# Side-chain changes in a minibinder against an archaeal PemK family protein

A phenylalanine, followed along its loop by a lysine and an arginine, marks this site on the target, a PemK family protein from Archaea. Its designed partner was a helical minibinder of 92 residues. All structures and binding effects described here were predicted by computation, and none is an experimental result.

Target sequence: MAYAQGSVVIAPATFKRGQRPYLVVSNADRPFFGDRYTVAVITSTERDDAVPIAERSLTEGELKTYPSYVSPWSLHVFPEQDIVKRVAQVDTGTMRTVADRIQAFTRVL

Starting binder: SIEETAKIFLKDPEAVELFLDDLHDIAVFAVQVKGSDEADAKKDYNEIKSILFEAAKDEKKSVELVAEVYKKSDEFFEKNGITDKEYDEWWN

That phenylalanine is the target's F15. Each round changed the template, meaning the best binder so far, and was compared with it. Changes were carried forward only where stated.

## Round 1: D22→L

The binder's D22, in helix 2, lay against target K16 and formed a salt bridge with target R20. With leucine, the design was expected to bind about equally well. L22 touched target R17 instead, and binder D74 gained a salt bridge to that arginine, perhaps offsetting the lost contacts.

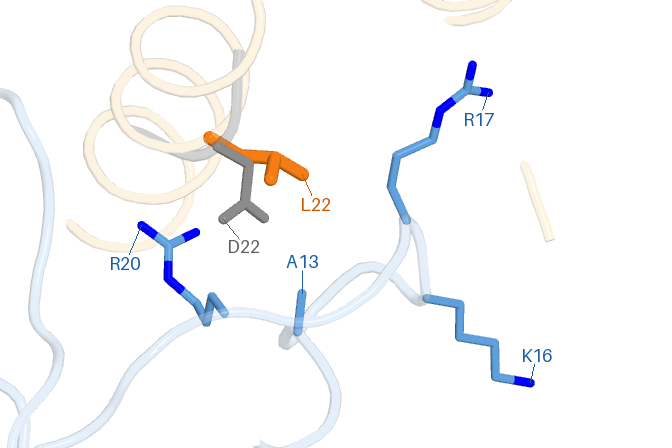
D22→L, with the old side chain gray, the new one orange, and target A13, K16, R17 and R20 blue. Here and below, any dashes link polar atoms that lie close in one sampled model; the text goes by what most predictions agree on, which may be fewer bonds.

## Round 2: F77→Y and D84→Y

Binder F77, in helix 4, had no steady contact, while D84, in helix 5, paired with target R17. Predicted binding hardly moved. Y77 grazed target K16, and Y84 rested against target R17, possibly trading charge attraction for packing.

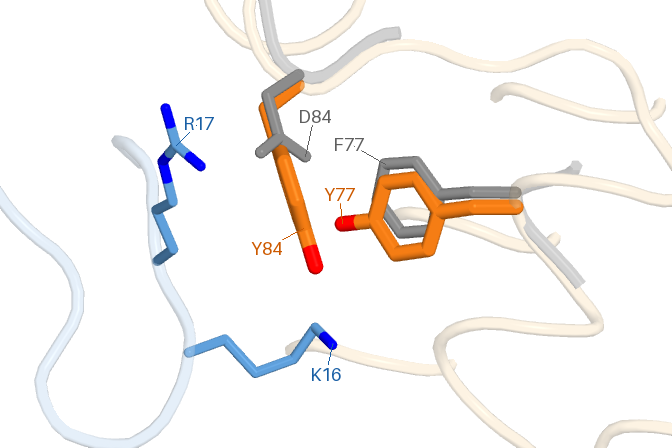
F77→Y and D84→Y beside target K16 and R17.

## Round 3: W90→D

In helix 5, binder W90 leaned on target K64. The aspartate variant was expected to be a weaker binder. It could not be placed reliably on the target, so any explanation is tentative, but a broad ring probably covers lysine's hydrocarbon stem better than a small carboxylate does.

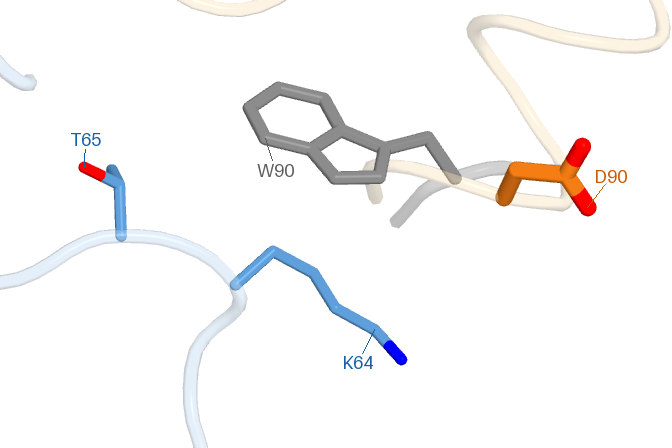
W90→D, overlaid on the template's pose, near target K64 and T65.

## Round 4: F19→Y

Binder F19, in helix 2, only brushed target F15. Adding a hydroxyl left expected binding much the same. The tyrosine made equally light contact, suggesting that its hydroxyl found no useful partner.

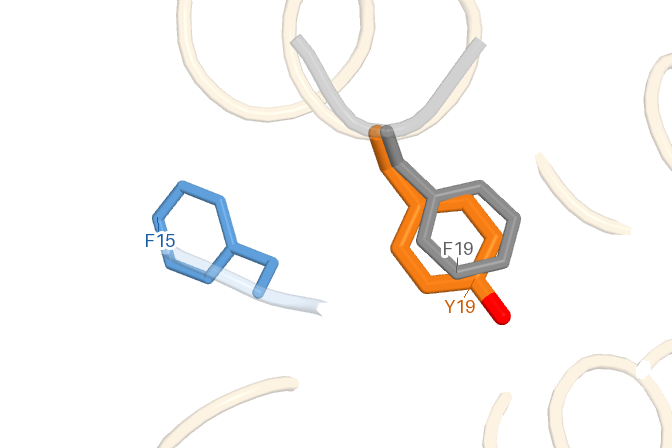
F19→Y next to target F15.

## Round 5: E68→K

On helix 4, binder E68 made no lasting contact with the target. Reversing its charge gave a comparable predicted binder. Lysine made no steady contact either, which probably explains the indifference.

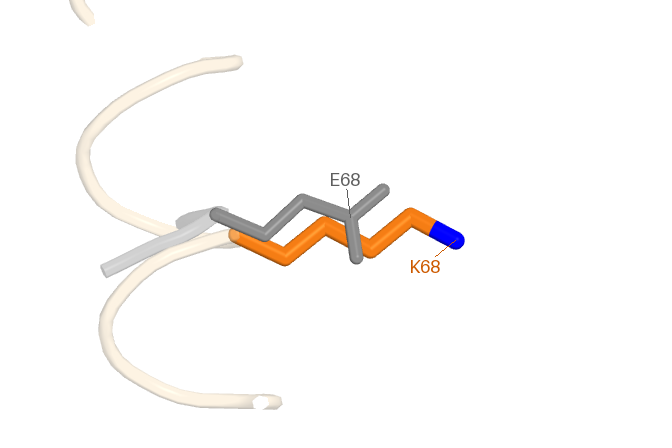
E68→K, with no target residue near enough to draw.

## Round 6: W91→E

Binder W91, in helix 5, sat against target I10 and P21 and hydrogen-bonded to the backbone of target Q19. A weaker binder was expected with glutamate. No trustworthy pose emerged, though a charged group would plausibly be a poor cover for this nonpolar patch.

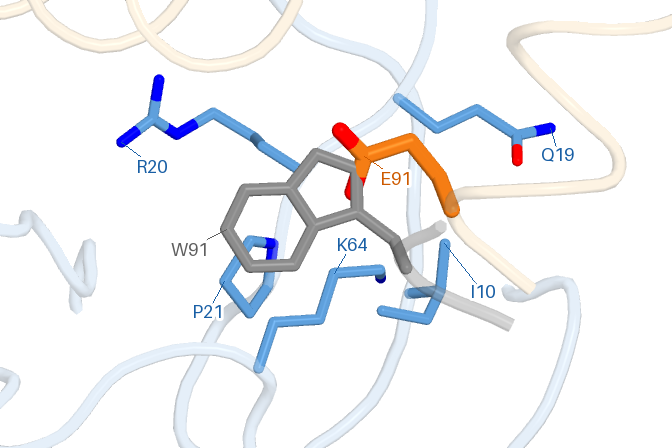
W91→E among target I10, Q19 and P21.

## Round 7: N92→R

The binder's last residue, N92, packed against target K85 and hydrogen-bonded to it through the backbone, with another bond to target Q19. Arginine was expected to bind about as well. It kept both bonds and lost the packing, perhaps balanced by a new contact between binder W90 and target T65.

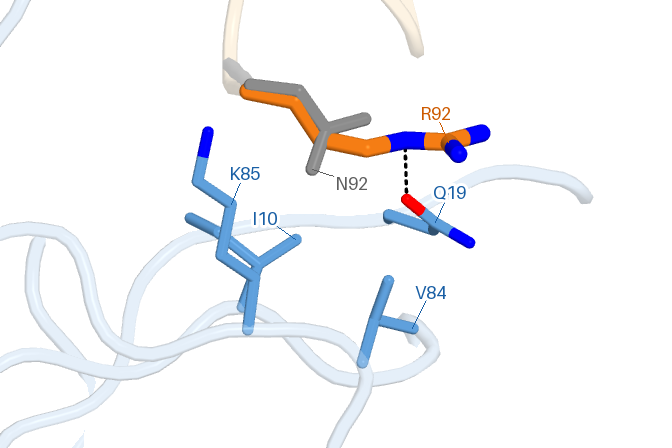
N92→R near target Q19, V84 and K85.

## Round 8: E14→Q

Early in helix 2, binder E14 hydrogen-bonded to target S74. The glutamine variant was expected to be a far stronger binder and became the template.

Q14 kept that bond. Nearby, binder E17 gained packing and a hydrogen bond with target W73 while losing its salt bridge to target R47. Binder H24 also reached target T45, and binder L18 left target V41. An amide costs less to withdraw from water than a carboxylate, which may have helped the helix settle here, although the contacts alone do not explain so large a gain.

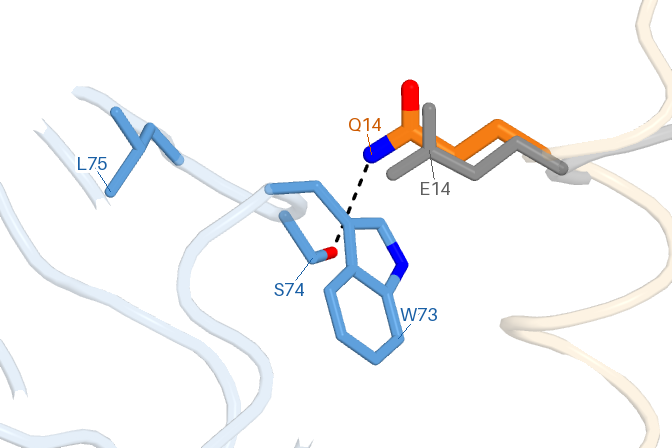
E14→Q alongside target W73, S74 and L75.

## Round 9: L18→A

Binder L18, in helix 2, touched target F15 and H76. Trimming it was expected to give a weaker binder. Alanine still met F15 but no longer reached H76, probably leaving a gap that leucine had filled.

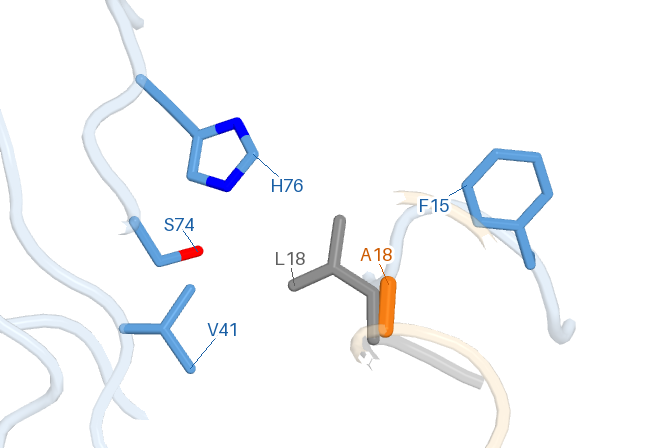
L18→A facing target F15, V41 and H76.

## Round 10: D74→E

From helix 4, binder D74 formed a salt bridge with target R17. The longer acid was predicted to be neither stronger nor weaker. The bridge survived, presumably because the flexible arginine could accommodate either length.

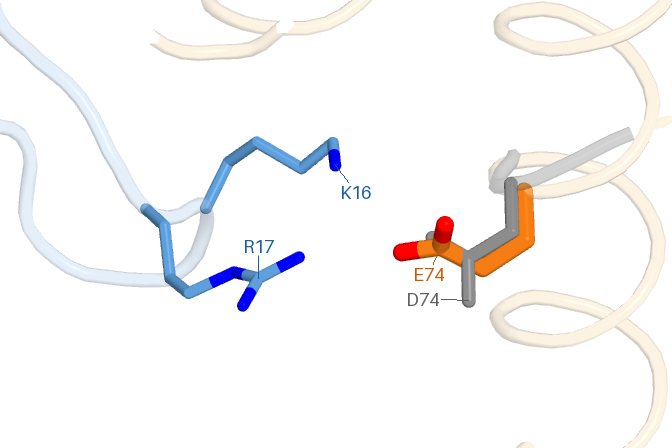
D74→E with target K16 and R17.

## Round 11: S73→R

Binder S73, also in helix 4, lacked a steady partner. Expected binding stayed about level with arginine. The new side chain lay against target R17, where repulsion between like charges may have cancelled the added packing. Binder I8 also lost touch with target F15.

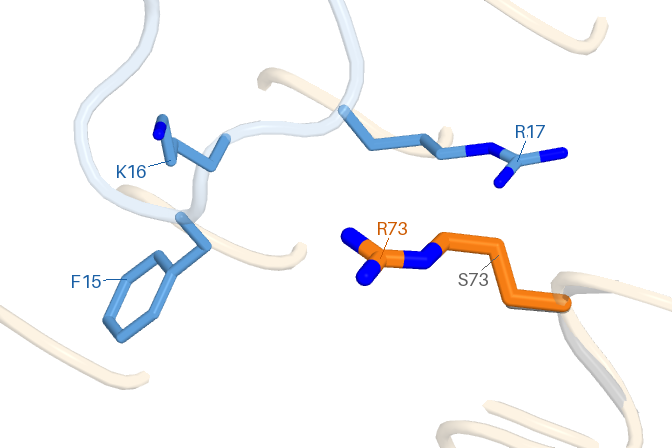
S73→R near target F15, K16 and R17.

## Round 12: E17→V and L18→Y

In helix 2, binder E17 contacted target R47 and W73, hydrogen-bonding to the latter, while binder L18 touched target F15 and H76. Together the changes were expected to make a far weaker binder. Its placement was uncertain. Valine cannot form glutamate's side-chain bond, and tyrosine may have crowded leucine's space, but their effects could not be separated.

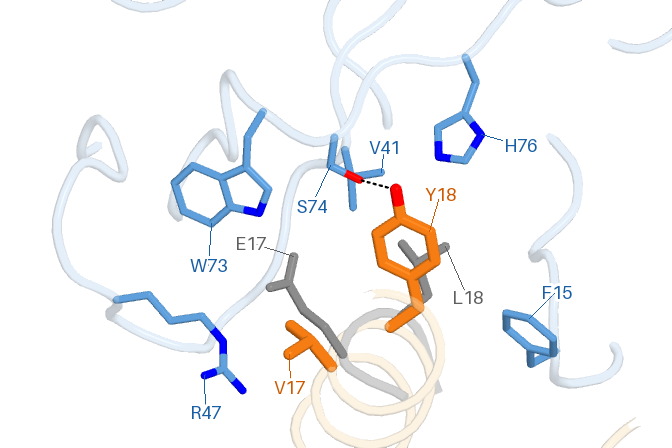
E17→V and L18→Y amid target F15, R47, W73 and H76.

## Round 13: F9→V and D74→F

Binder F9, in helix 1, rested on target F15, and binder D74 paired with target R17. This variant was expected to be a weaker binder. Neither new residue held a steady contact, so lost aromatic packing, the lost salt bridge or both could be responsible.

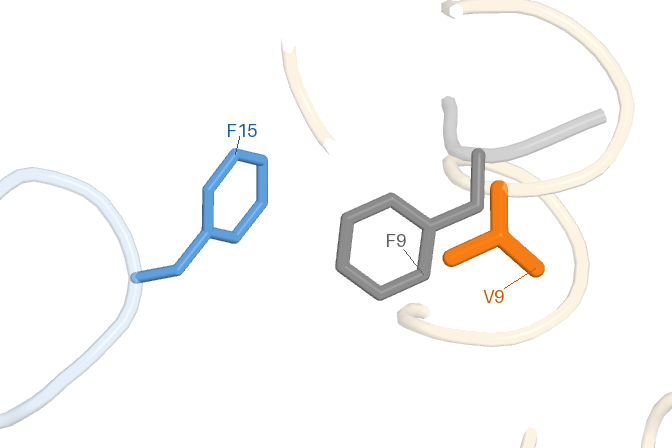
F9→V opposite target F15.

## Round 14: N92→Q

In this template, the binder's terminal N92 only packed against target K85. Glutamine was expected to make a stronger binder, and the change was carried forward. Q92 kept the packing and added hydrogen bonds to target Q19 and, through the backbone, K85. Binder E17 also regained its bridge to target R47. The slightly longer amide may have combined bonding with packing more readily here, whereas arginine, on the earlier template, had made only the bonds.

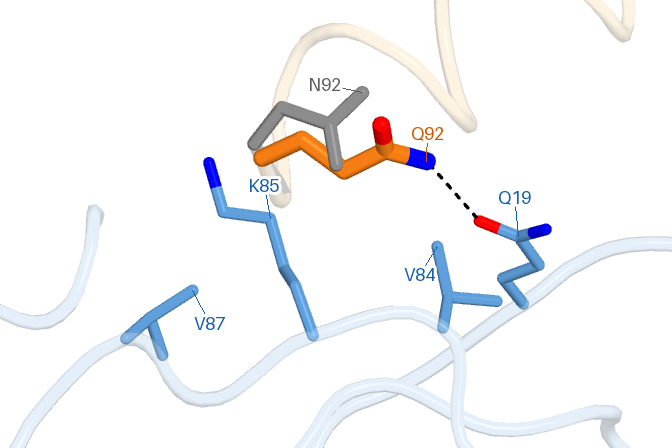
N92→Q beside target Q19, V84, K85 and V87.

## Round 15: F77→D and D88→N

Binder F77 now lay against target K16. Binder D88, in helix 5, touched target G18 and Q19 and hydrogen-bonded to the latter's backbone. The double variant, expected to be a stronger binder, became the template.

D77 formed a salt bridge with target K16, while N88 preserved the aspartate's contacts. Elsewhere, binder Y70 gained packing against target F15. The new charge pair is a plausible cause, but a neutral amide may also suit the target's backbone better, and neither change was tried alone.

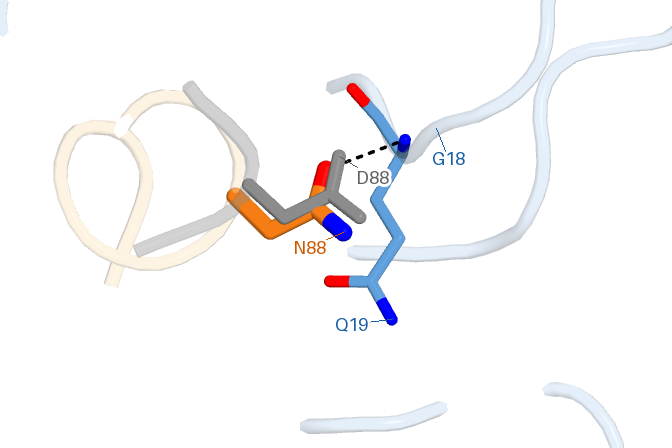
D88→N against target G18 and Q19.

## Round 16: F19→M and W91→N

Binder F19 by now packed against target F15 and K16, while binder W91 still covered target I10 and P21 and bonded to target Q19. The prediction was for a far weaker binder. M19 touched only F15, and N91 retained only the bond to Q19's backbone. As in round 6, uncovering the nonpolar patch probably hurt, though methionine may have shared the blame.

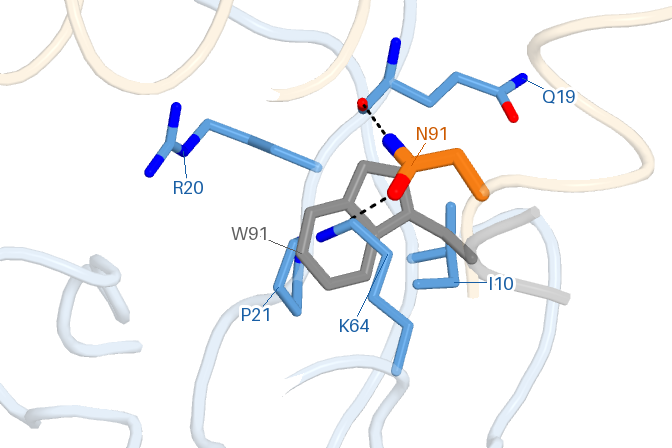
W91→N near target I10, Q19 and P21.

## Round 17: T5→L

In helix 1, binder T5 touched target F15. Leucine was expected to yield a similar binder. It met the same ring while a few contacts came and went elsewhere, so the extra nonpolar bulk apparently added little.

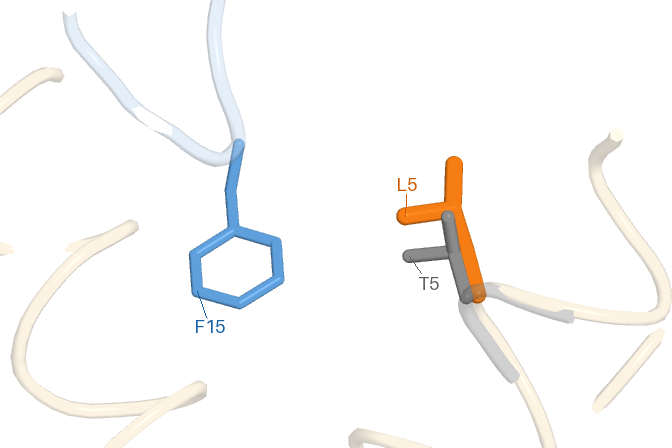
T5→L beside target F15.

## Round 18: N88→H

Binder N88 fitted against target G18 and Q19, bonding to the backbone of Q19. With histidine, a far weaker binder was expected. The ring still touched Q19 but lost G18 and the hydrogen bond, and binder T5 and Y70 stopped packing on target F15. Histidine was probably too bulky for a spot that accepted both aspartate and asparagine.

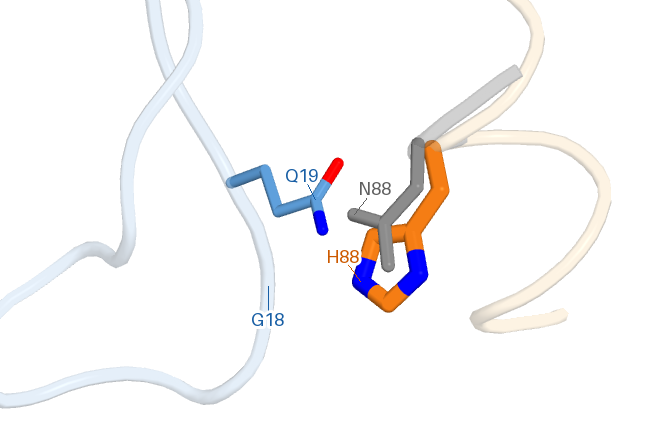
N88→H next to target G18 and Q19.

## The resulting design

The best design came from round 15 and carried E14→Q, F77→D, D88→N and N92→Q. It was expected to be a far stronger binder than the start, and its interface was modelled with confidence.

Final binder: SIEETAKIFLKDPQAVELFLDDLHDIAVFAVQVKGSDEADAKKDYNEIKSILFEAAKDEKKSVELVAEVYKKSDEFDEKNGITDKEYNEWWQ

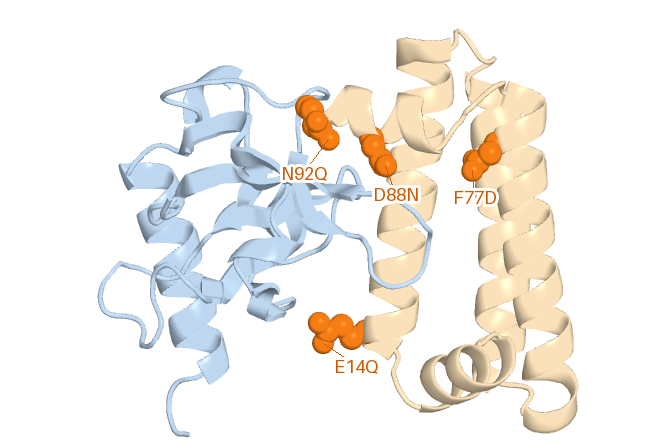
The whole complex, with the target pale blue, the binder pale orange, and side chains that differ from the start as orange spheres.

## What this target wants from a binder

The predictions favor nonpolar cover for target F15, supplied by binder residues including F9, L18 and F19, with L18 long enough to reach target H76. They also favor tryptophans at binder positions 90, against target K64, and 91, over target I10 and P21.

Acids suit the target's basic residues: binder D77 met K16, D74 and D84 met R17, and D22 met R20. Not every bridge seemed essential, since variants that substituted packing at 22 or 84 held level. Neutral amides are favored at binder position 14, beside target S74, and 92, beside target Q19 and K85. Position 88 appears to need a compact side chain that can bond to the target's backbone.

The predictions argue against replacing either tryptophan with a smaller polar residue, shortening L18 or putting histidine at 88. They also disfavor pairing E17→V with L18→Y, or F9→V with D74→F.